Target, a NUDIX domain-containing protein from Eubacteriales: MNRHFTVSIYVVNNNRVLLHKHKKAQILLPVGGHIELNELPEETAKREALEETGIEIELYDIDSLKDKNIDNEREKVLINPIHTIWGEIEKGHEHIDFVFYATSMTDELRPQEDESLNLRWYSEKELKEIKDHLLKDVYYMAQEAIELCRCKKK
Starting binder, a nanobody: QVQLQESGGGLVQAGGSLRLSCAVSGSSLRDLTIDWYRQAPGKQRELVASLNIFGQTKYADSVKGRFTITRDNAKNTVYLQMNSLKPEDTAVYYCHAILLSRSFRHDFREYWGQGTQVTVSS

The two are predicted to dock like this:
């Protein structure tokens, strides 16, 4: 049994969410990737977003345990994912995906040369227009990310 | 495991037609993006047609209007209808499948068939 840990990141700017079209599968997905050896999930989220889009992100913190002053020299509170999903790509090959929402200060995309370049920002209206061509969880989480990040902005 | 078996290749005169089939086992077509690639002698393998899980299609410019990719979910089979064939279409045609982990960019599995020869004579 092979179980891998991954992140997915829905990046929001100006009430729009960033999705990319997977070059081979031709479906829309959030940015994301595998958690590397010795990487924290939030480090993976920031690294994958920067590599794939050129954007620095701020992760949305839905539960601010950091305000409880429980950090010490050897332990720090991390940002929780918004959702955690178990999945199986084929029998005996599993993923645990940590889903983060994030904001960015810019919408200017500068992906690294060897990354997939089919990136686009989608508004709530645009997501609804293409709903039948989105995976159900991608549709739900893309809309939720816009809503949550908009509320925080206020 | 996903397995792909092509059939329908052969020799045809220019202007003729062929239909390639790709029989899929080990997964439902509903979970796969299915492509046709071709490789002519001395050339790189090129994408010819693609059909994603939502039924959306994509074609190489060189075959638009002549080739059509379709699927039959009941038979778990994808077809490439090739009309108005030209000698330049001579190649080995490969069925290719992508099984994507759902909600993730990161992992997918690729599967290739063994290929079927299409030869278009003048």
């Amino acid at each position: 049994m092979n179980r891998h840990f991954t992140v997915s990141i829905y990046v929001v700017n100006n009430n729009r969410v960033l999705l990319h079209k997977h070059k081979k599968a031709q479906i829309l997905l959030p940015v994301g990737g595998h958690i590397e050896l010795n990487e924290l999930p939030e480090e993976t989220a920031k690294r994958e977003a920067l590599e794939e889009t050129g954007i620095e992100i701020e992760l949305y913190d839905i539960d601010s345990l950091k305000d409880k002053n429980i950090d010490n020299e050897r332990e720090k509170v991390l940002i929780n994912p918004i959702h955690t999903i178990w999945g199986e790509i084929e029998k005996g090959h599993e993923h645990i995906d940590f889903v983060f929402y994030a904001t960015s200060m810019t919408d200017e995309l500068r992906p690294q040369e060897d990354e997939s370049l089919n990136l686009r920002w989608y508004s709530e209206k645009e997501l609804k227009e293409i709903k039948d061509h989105l995976l159900k969880d991608v549709y739900y989480m893309a809309q939720e990310a816009i809503e949550l990040c908009r509320c925080k902005k206020k | 495991q996903v397995q792909l078996q092509e059939s329908g290749g052969g020799l045809v005169q220019a202007g003729g037609s062929l239909r390639l089939s790709c029989a899929v086992s080990g997964s439902s077509l509903r979970d796969l993006t299915i492509d046709w690639y071709r490789q002519a002698p001395g050339k790189q393998r090129e994408l010819v047609a693609s059909l994603n899980i939502f039924g959306q299609t994509k074609y190489a410019d060189s075959v638009k209007g002549r080739f059509t990719i379709t699927r039959d979910n009941a038979k778990n089979t994808v077809y490439l209808q090739m009309n108005s064939l030209k000698p330049e279409d001579t190649a080995v045609y490969y069925c290719h499948a992508i099984l994507l982990s759902r909600s993730f960019r990161h992992d997918f599995r690729e599967y290739w068939g063994q290929g079927t020869q299409v030869t278009v004579s003048s």

Numbering is sequential along each chain, so the nanobody numbers aren't a standard antibody scheme. The complexes here are all modeled, and the binding effects are predictions from scoring those models; nothing was measured.

The target site is mixed. There is a greasy patch (I27, L29, L134, L135), a run of histidines on the strands (H20, H22, H34, H93, H95), acids at E48, E52, E90 and D97, and a lone lysine, K24. The binder covers it mostly with CDR3. CDR2 helps: F54 sits on the greasy patch, while N52 and Q56 hydrogen-bond to the Q26 backbone and to H133. In CDR1, T33 hydrogen-bonds to the A25 backbone.

The first design makes two edits to the start, F54I in CDR2 and I98Q in CDR3. The modeled complex suggests that the pair loosens binding to the target by a large margin, so the starting binder remains the working design. F54 was packing against I27, H133, L134 and L135, and I98 against K24 and A25. With both changed, the model no longer gives a trustworthy pose, so there are no new contacts to read. A likely factor is the loss of the broad aromatic ring from the greasy patch, though I98Q may share the blame.

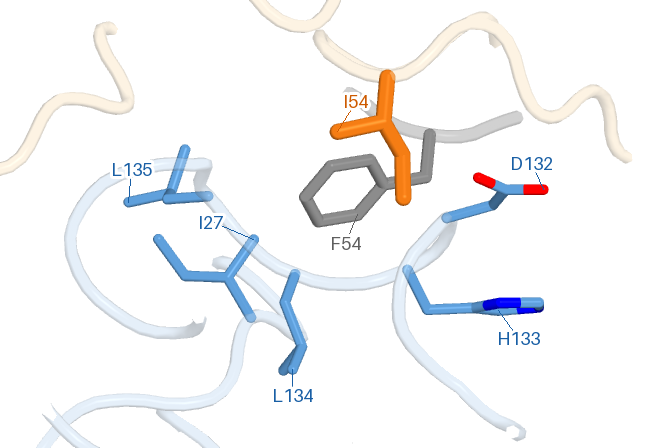
Close-up of F54I near target residues I27, H133, L134 and L135, with the old side chain in gray, the new one in orange and the target in blue. Throughout, dashed lines are the polar contacts of just the one model drawn; the description keeps to bonds found in a majority of the models.

Next come L100D and Y111D, both in CDR3. Our calculations indicate that this pair disfavors complex formation, and the working design stays put. L100 was packing on the target's I27, and Y111 was hydrogen-bonding to its E90. Again the new pose can't be trusted. My inference is charge: one aspartate faces an oily isoleucine, the other a glutamate that would repel it.

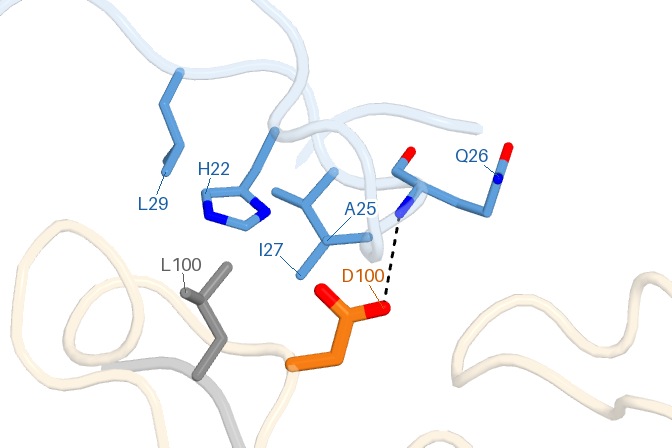
Close-up of L100D near target residues H22, A25, I27 and L29.

The next design carries F104H and H106G. For the binder in complex with the target, this is predicted to be an affinity-neutral change, and it isn't carried forward. H104 still packs on H95, as the phenylalanine did, and adds T6. G106 gives up the packing on G33 and H34 and only grazes H22. Probably the small gain and the small loss cancel.

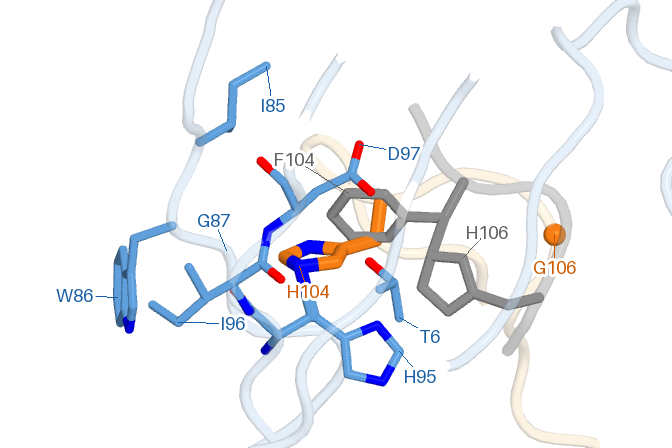
Close-up of F104H and H106G near target residues T6, G87, H95 and D97.

L100F and R105Y go in together next. With them, the predicted hold of the binder on the target is unchanged, and so is the working design. F100 spreads from I27 onto A25 and L29. R105 had salt bridges to E52 and E115; Y105 swaps them for packing on L29, P30, L135 and V138, plus a hydrogen bond to D137. Elsewhere, I53 comes off I27, and H106 and D107 lose contacts with H34. It looks like a trade of charge pairing for greasy contact at no net profit.

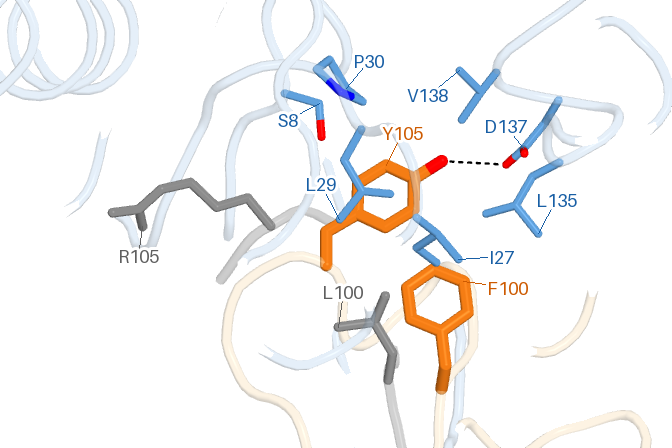
Close-up of L100F and R105Y near target residues I27, L29, L135 and D137.

The following design has S103K and R105S. Computationally, it is predicted to bind comparably to the working design, which stays as it was. S103 loses its backbone hydrogen bond to S8, and K103 packs on I85 instead. S105 makes only light contact around H22, L29 and P30, so the arginine's salt bridges are gone. H106 also leaves G33 and H34, while R102 settles on L135. Perhaps those salt bridges were worth less than they look on paper.

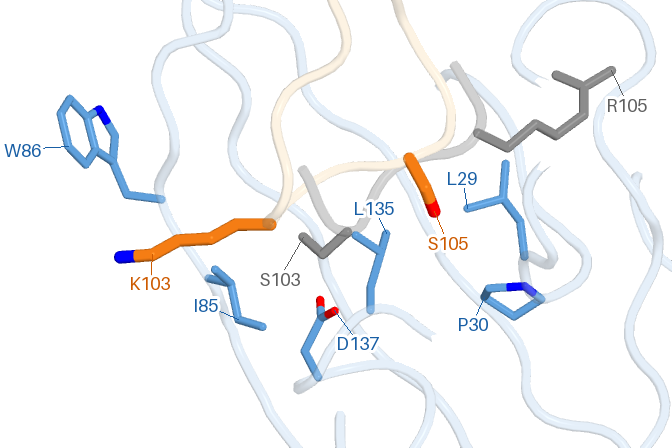
Close-up of S103K and R105S near target residues L29, I85, L135 and D137, with the old binder laid onto the new pose.

Now R105S again, this time with F104V. The modeled complex suggests that the pair tightens binding to the target, and both edits move into the working design. V104 has no steady contact where F104 packed on H95, and S105 only brushes H20, H22 and L29. In exchange, R102 forms a salt bridge with D97, and S103 hydrogen-bonds to H95 and packs on it. These may make up for some of what was lost, but they don't fully explain the gain, and the two edits can't be separated.

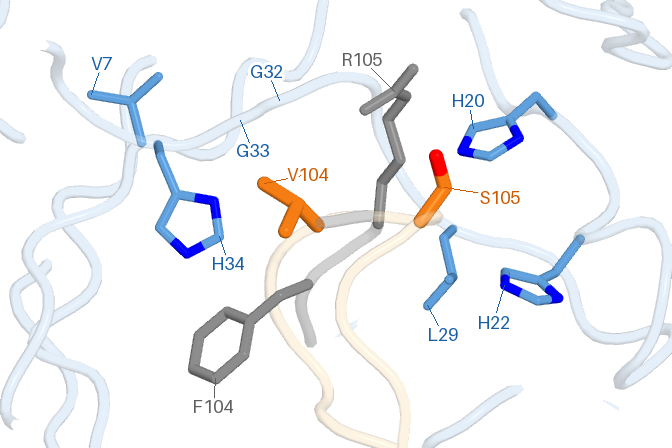
Close-up of F104V and R105S near target residues H20, H22, L29 and G33.

S103T and E110D follow. Our calculations indicate that they disfavor complex formation, so neither is kept. T103 holds on to the hydrogen bond with H95 but packs on D97 rather than on the histidine. D110 loses the salt bridge that E110 made with K24. The shorter acid probably can't reach the lysine, though S103T may contribute too.

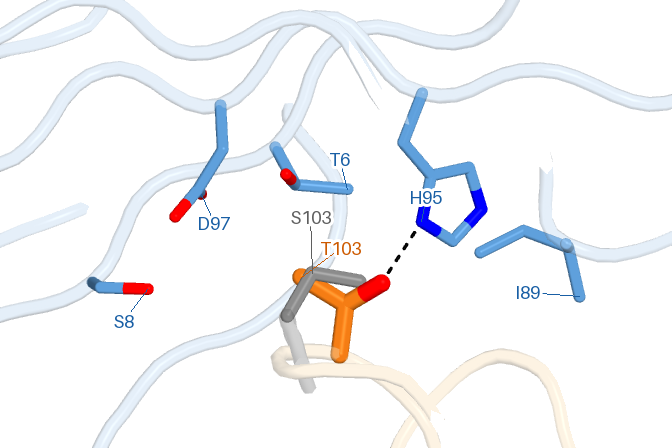
Close-up of S103T near target residues S8, I89, H95 and D97.

The next design combines I98V and F108Y, two conservative swaps. For the binder in complex with the target, this is predicted to be an affinity-enhancing change, and both join the working design. The swapped residues keep their contacts: V98 on K24 and A25, Y108 on H22 and K24. Around them, I53 packs on I27 and L99 on I89, while R102 loses D97 and S103 loses H95. That is a mixed ledger, and it doesn't really explain the improvement.

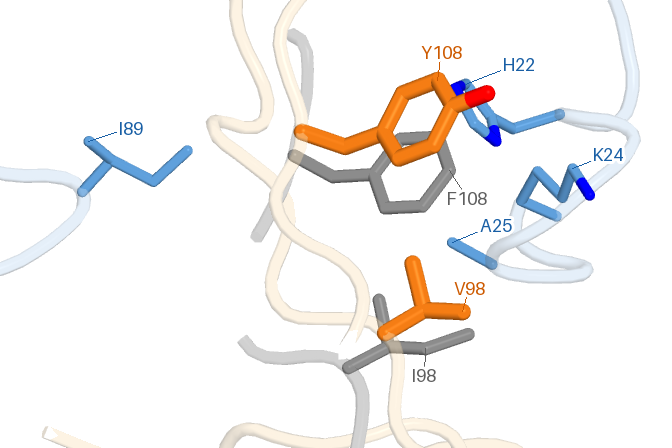
Close-up of I98V and F108Y near target residues H22, K24, A25 and I89.

V98I, which undoes one of those swaps, is then paired with S101L. With the two together, the predicted hold of the binder on the target loosens, so V98 and S101 stay. I98 touches the same K24 and A25 as valine. L101 still packs on I89 but exchanges a hydrogen bond to H95 for packing on it. R109 gains I89, and D107 loses a hydrogen bond to H93. The lost polar contacts may matter, but this pair alone can't say which edit costs more.

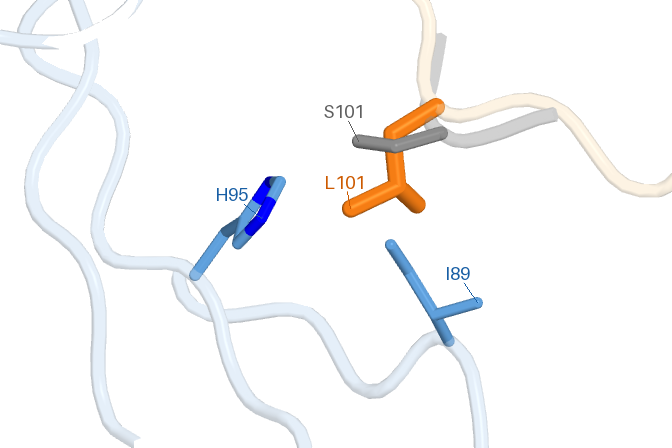
Close-up of S101L near target residues I89 and H95.

The obvious comparison is S101L on its own. Computationally, it is predicted to bind comparably to the working design, which doesn't change. L101 packs on G87, E88, I89 and H95, and loses the serine's hydrogen bond to H95. Extra greasy contact probably offsets the lost polar one. Set beside the previous design, this hints that isoleucine at 98 was the costly part.

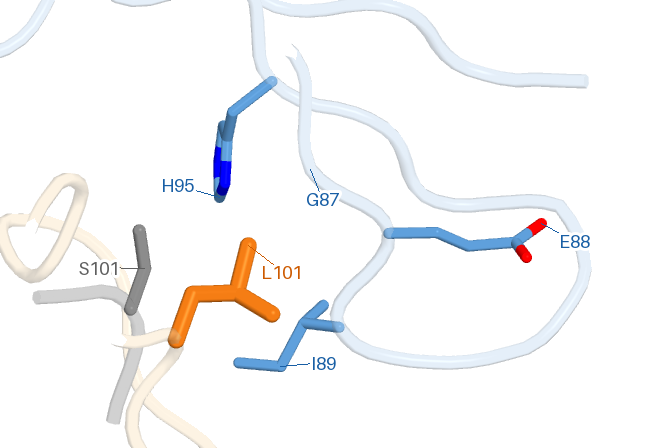
Close-up of S101L near target residues G87, E88, I89 and H95.

Three CDR3 edits come next: L100M, S103Y and D107Y. The modeled complex suggests that this set loosens binding to the target, and none is kept. M100 packs only on A25, where L100 also reached H22, I27 and L29. Y103 loses the backbone hydrogen bond to S8 but packs on I85, D97 and D137. Y107 packs on I89, H93 and H95 and gives up the hydrogen bonds to H34 and H95. The thinner greasy contact at 100 is a plausible cause, but the set can't be untangled.

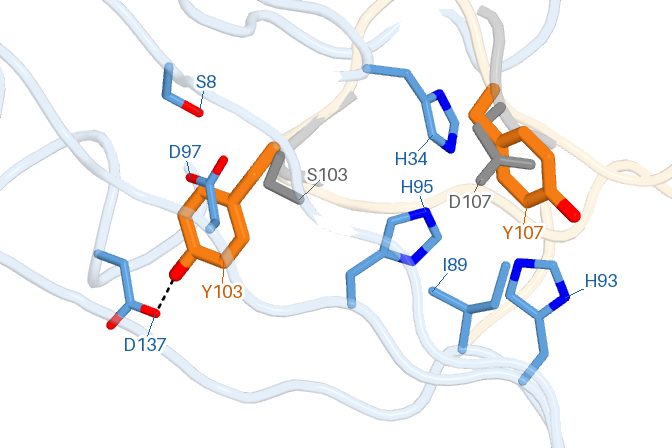
Close-up of S103Y and D107Y near target residues S8, H34, H95 and D137.

S101L, S103Y and H106K make up the next design. Our calculations indicate that it is neutral toward complex formation, so the working design stands. L101 again packs on I89 and H95. Y103 this time keeps its backbone hydrogen bond to S8 and adds one to D137. K106 leaves G33 and forms salt bridges with E48 and E52. A positive side chain suits those two acids, yet the new contacts bring no predicted net gain in this company.

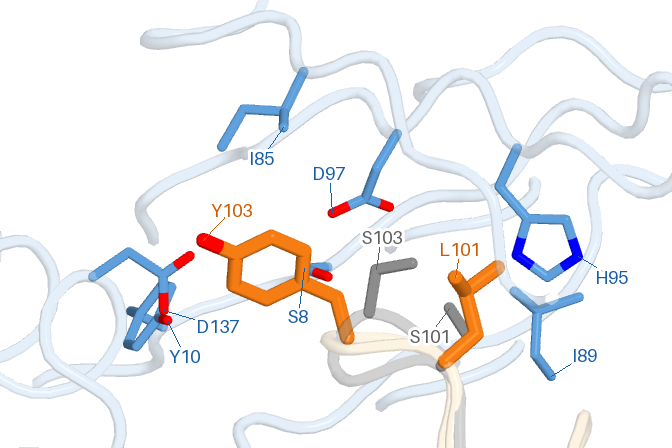
Close-up of S101L and S103Y near target residues S8, I89, H95 and D137.

V104Y is tried alone. For the binder in complex with the target, it is predicted to be an affinity-neutral change, and V104 stays. Valine packs on T6; the tyrosine only skims T6, V7, S8, L29 and D97, while D107 picks up a hydrogen bond to H4. The bigger ring seems to find nothing firm to rest on.

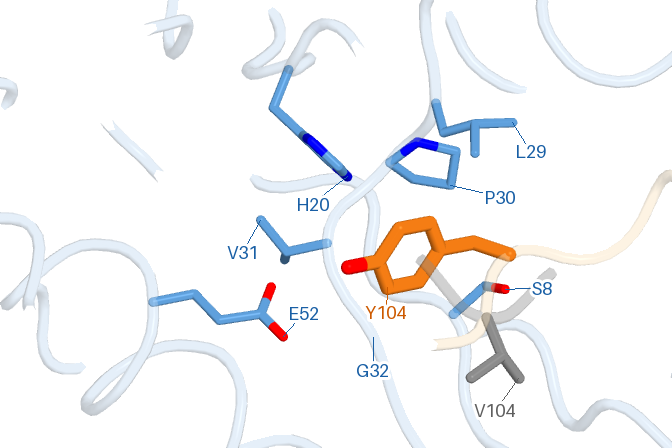
Close-up of V104Y near target residues S8, H20, L29 and E52.

R102G is also a single edit. With it, the predicted hold of the binder on the target tightens, and glycine goes into the working design. R102 was packing on L135; G102 barely meets L29 and L135. R109 gains packing on I89, while D107 loses contacts with H93 and H95. One possible reason is that a charged side chain no longer has to sit against a greasy leucine, but the contact changes don't prove it.

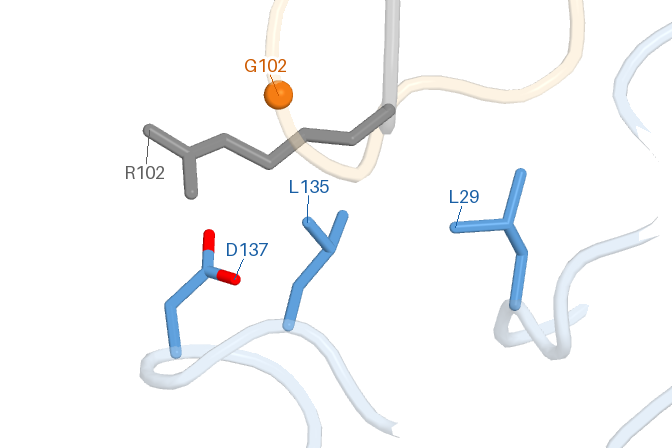
Close-up of R102G near target residues L29, L135 and D137.

The next design takes F54E, Y108W and Y111F. Computationally, it is predicted to bind far less favorably than the working design, and all three are dropped. F54 was on I27, H133, L134 and L135, Y108 on H22 and K24, and Y111 was hydrogen-bonded to E90. No dependable pose comes out of the model. A negative charge on the greasy patch is the likeliest problem, though the other two edits aren't cleared.

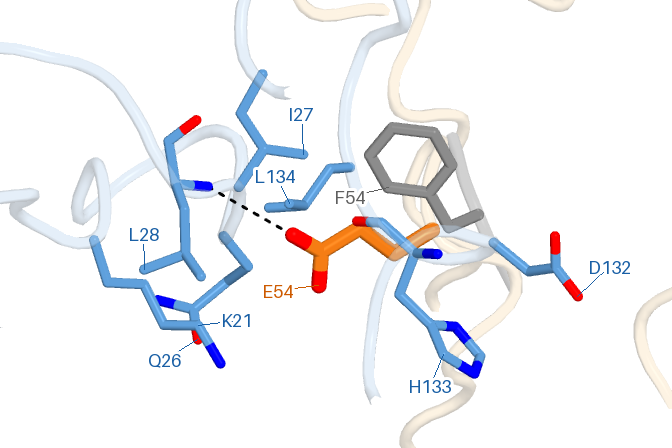
Close-up of F54E near target residues I27, D132, H133 and L134.

Then S50L in CDR2 is combined with H106K and D107S in CDR3. The modeled complex suggests that the trio tightens binding to the target, and all three are carried forward. L50 packs on Q26, which S50 barely met. K106 pairs with both E48 and E52, where H106 had hydrogen bonds to E52 and the G32 backbone. S107 gives up a hydrogen bond to H95, but S101 gains one there, and L100 adds H22 and L29. The lysine's charge match probably helps, though the gain belongs to the trio.

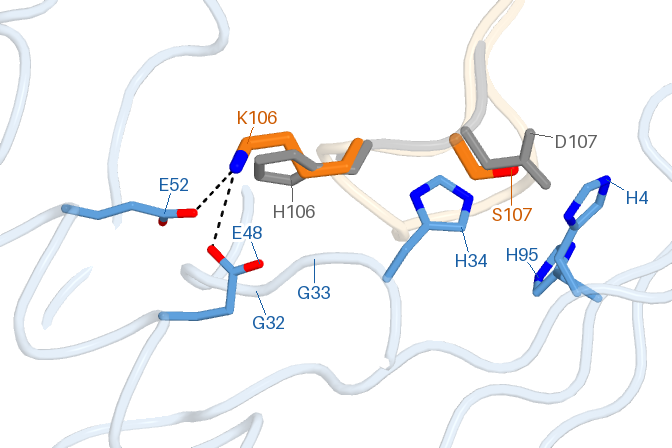
Close-up of H106K and D107S near target residues G33, H34, E48, E52 and H95.

That last working design is the overall best, with predicted binding far better than the start: QVQLQESGGGLVQAGGSLRLSCAVSGSSLRDLTIDWYRQAPGKQRELVALLNIFGQTKYADSVKGRFTITRDNAKNTVYLQMNSLKPEDTAVYYCHAVLLSGSVSKSYREYWGQGTQVTVSS

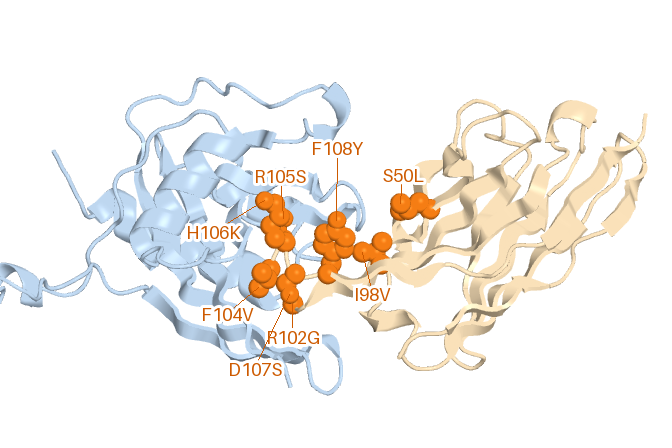
The whole final complex, with the target in pale blue, the binder in pale orange and the side chains that differ from the start as orange spheres.

So what does this target want, going by the predictions? Keep a large aromatic at 54 for I27, L134 and L135; both designs that replaced it fell far behind, albeit with other edits alongside. Keep a greasy side chain at 100: leucine serves well, phenylalanine appears in a neutral pair, and aspartate and methionine appear only in losing sets. At 98, small and greasy is favored, with valine apparently ahead of isoleucine.

For the charges, E110 suits K24, and lysine at 106 suits E48 and E52, though it was neutral in one set and part of a gain in another. Y111 is worth keeping for its hydrogen bond to E90, since both sets that changed it lost. R109 pairs with E90 too, but like T33, N52 and Q56 it was never varied, so its value is only inferred from contacts.

Elsewhere, less can be more. Glycine at 102 is the clearest single gain, and the arginine at 105 appears dispensable. Position 101 takes serine or leucine equally well, and tyrosine at 104 adds nothing over valine. Serine at 107 came with a gain and tyrosine with a loss, neither tested alone. Above all, avoid putting acids on the greasy patch or beside E90, and don't assume that a bigger side chain or a longer contact list means a better predicted binder.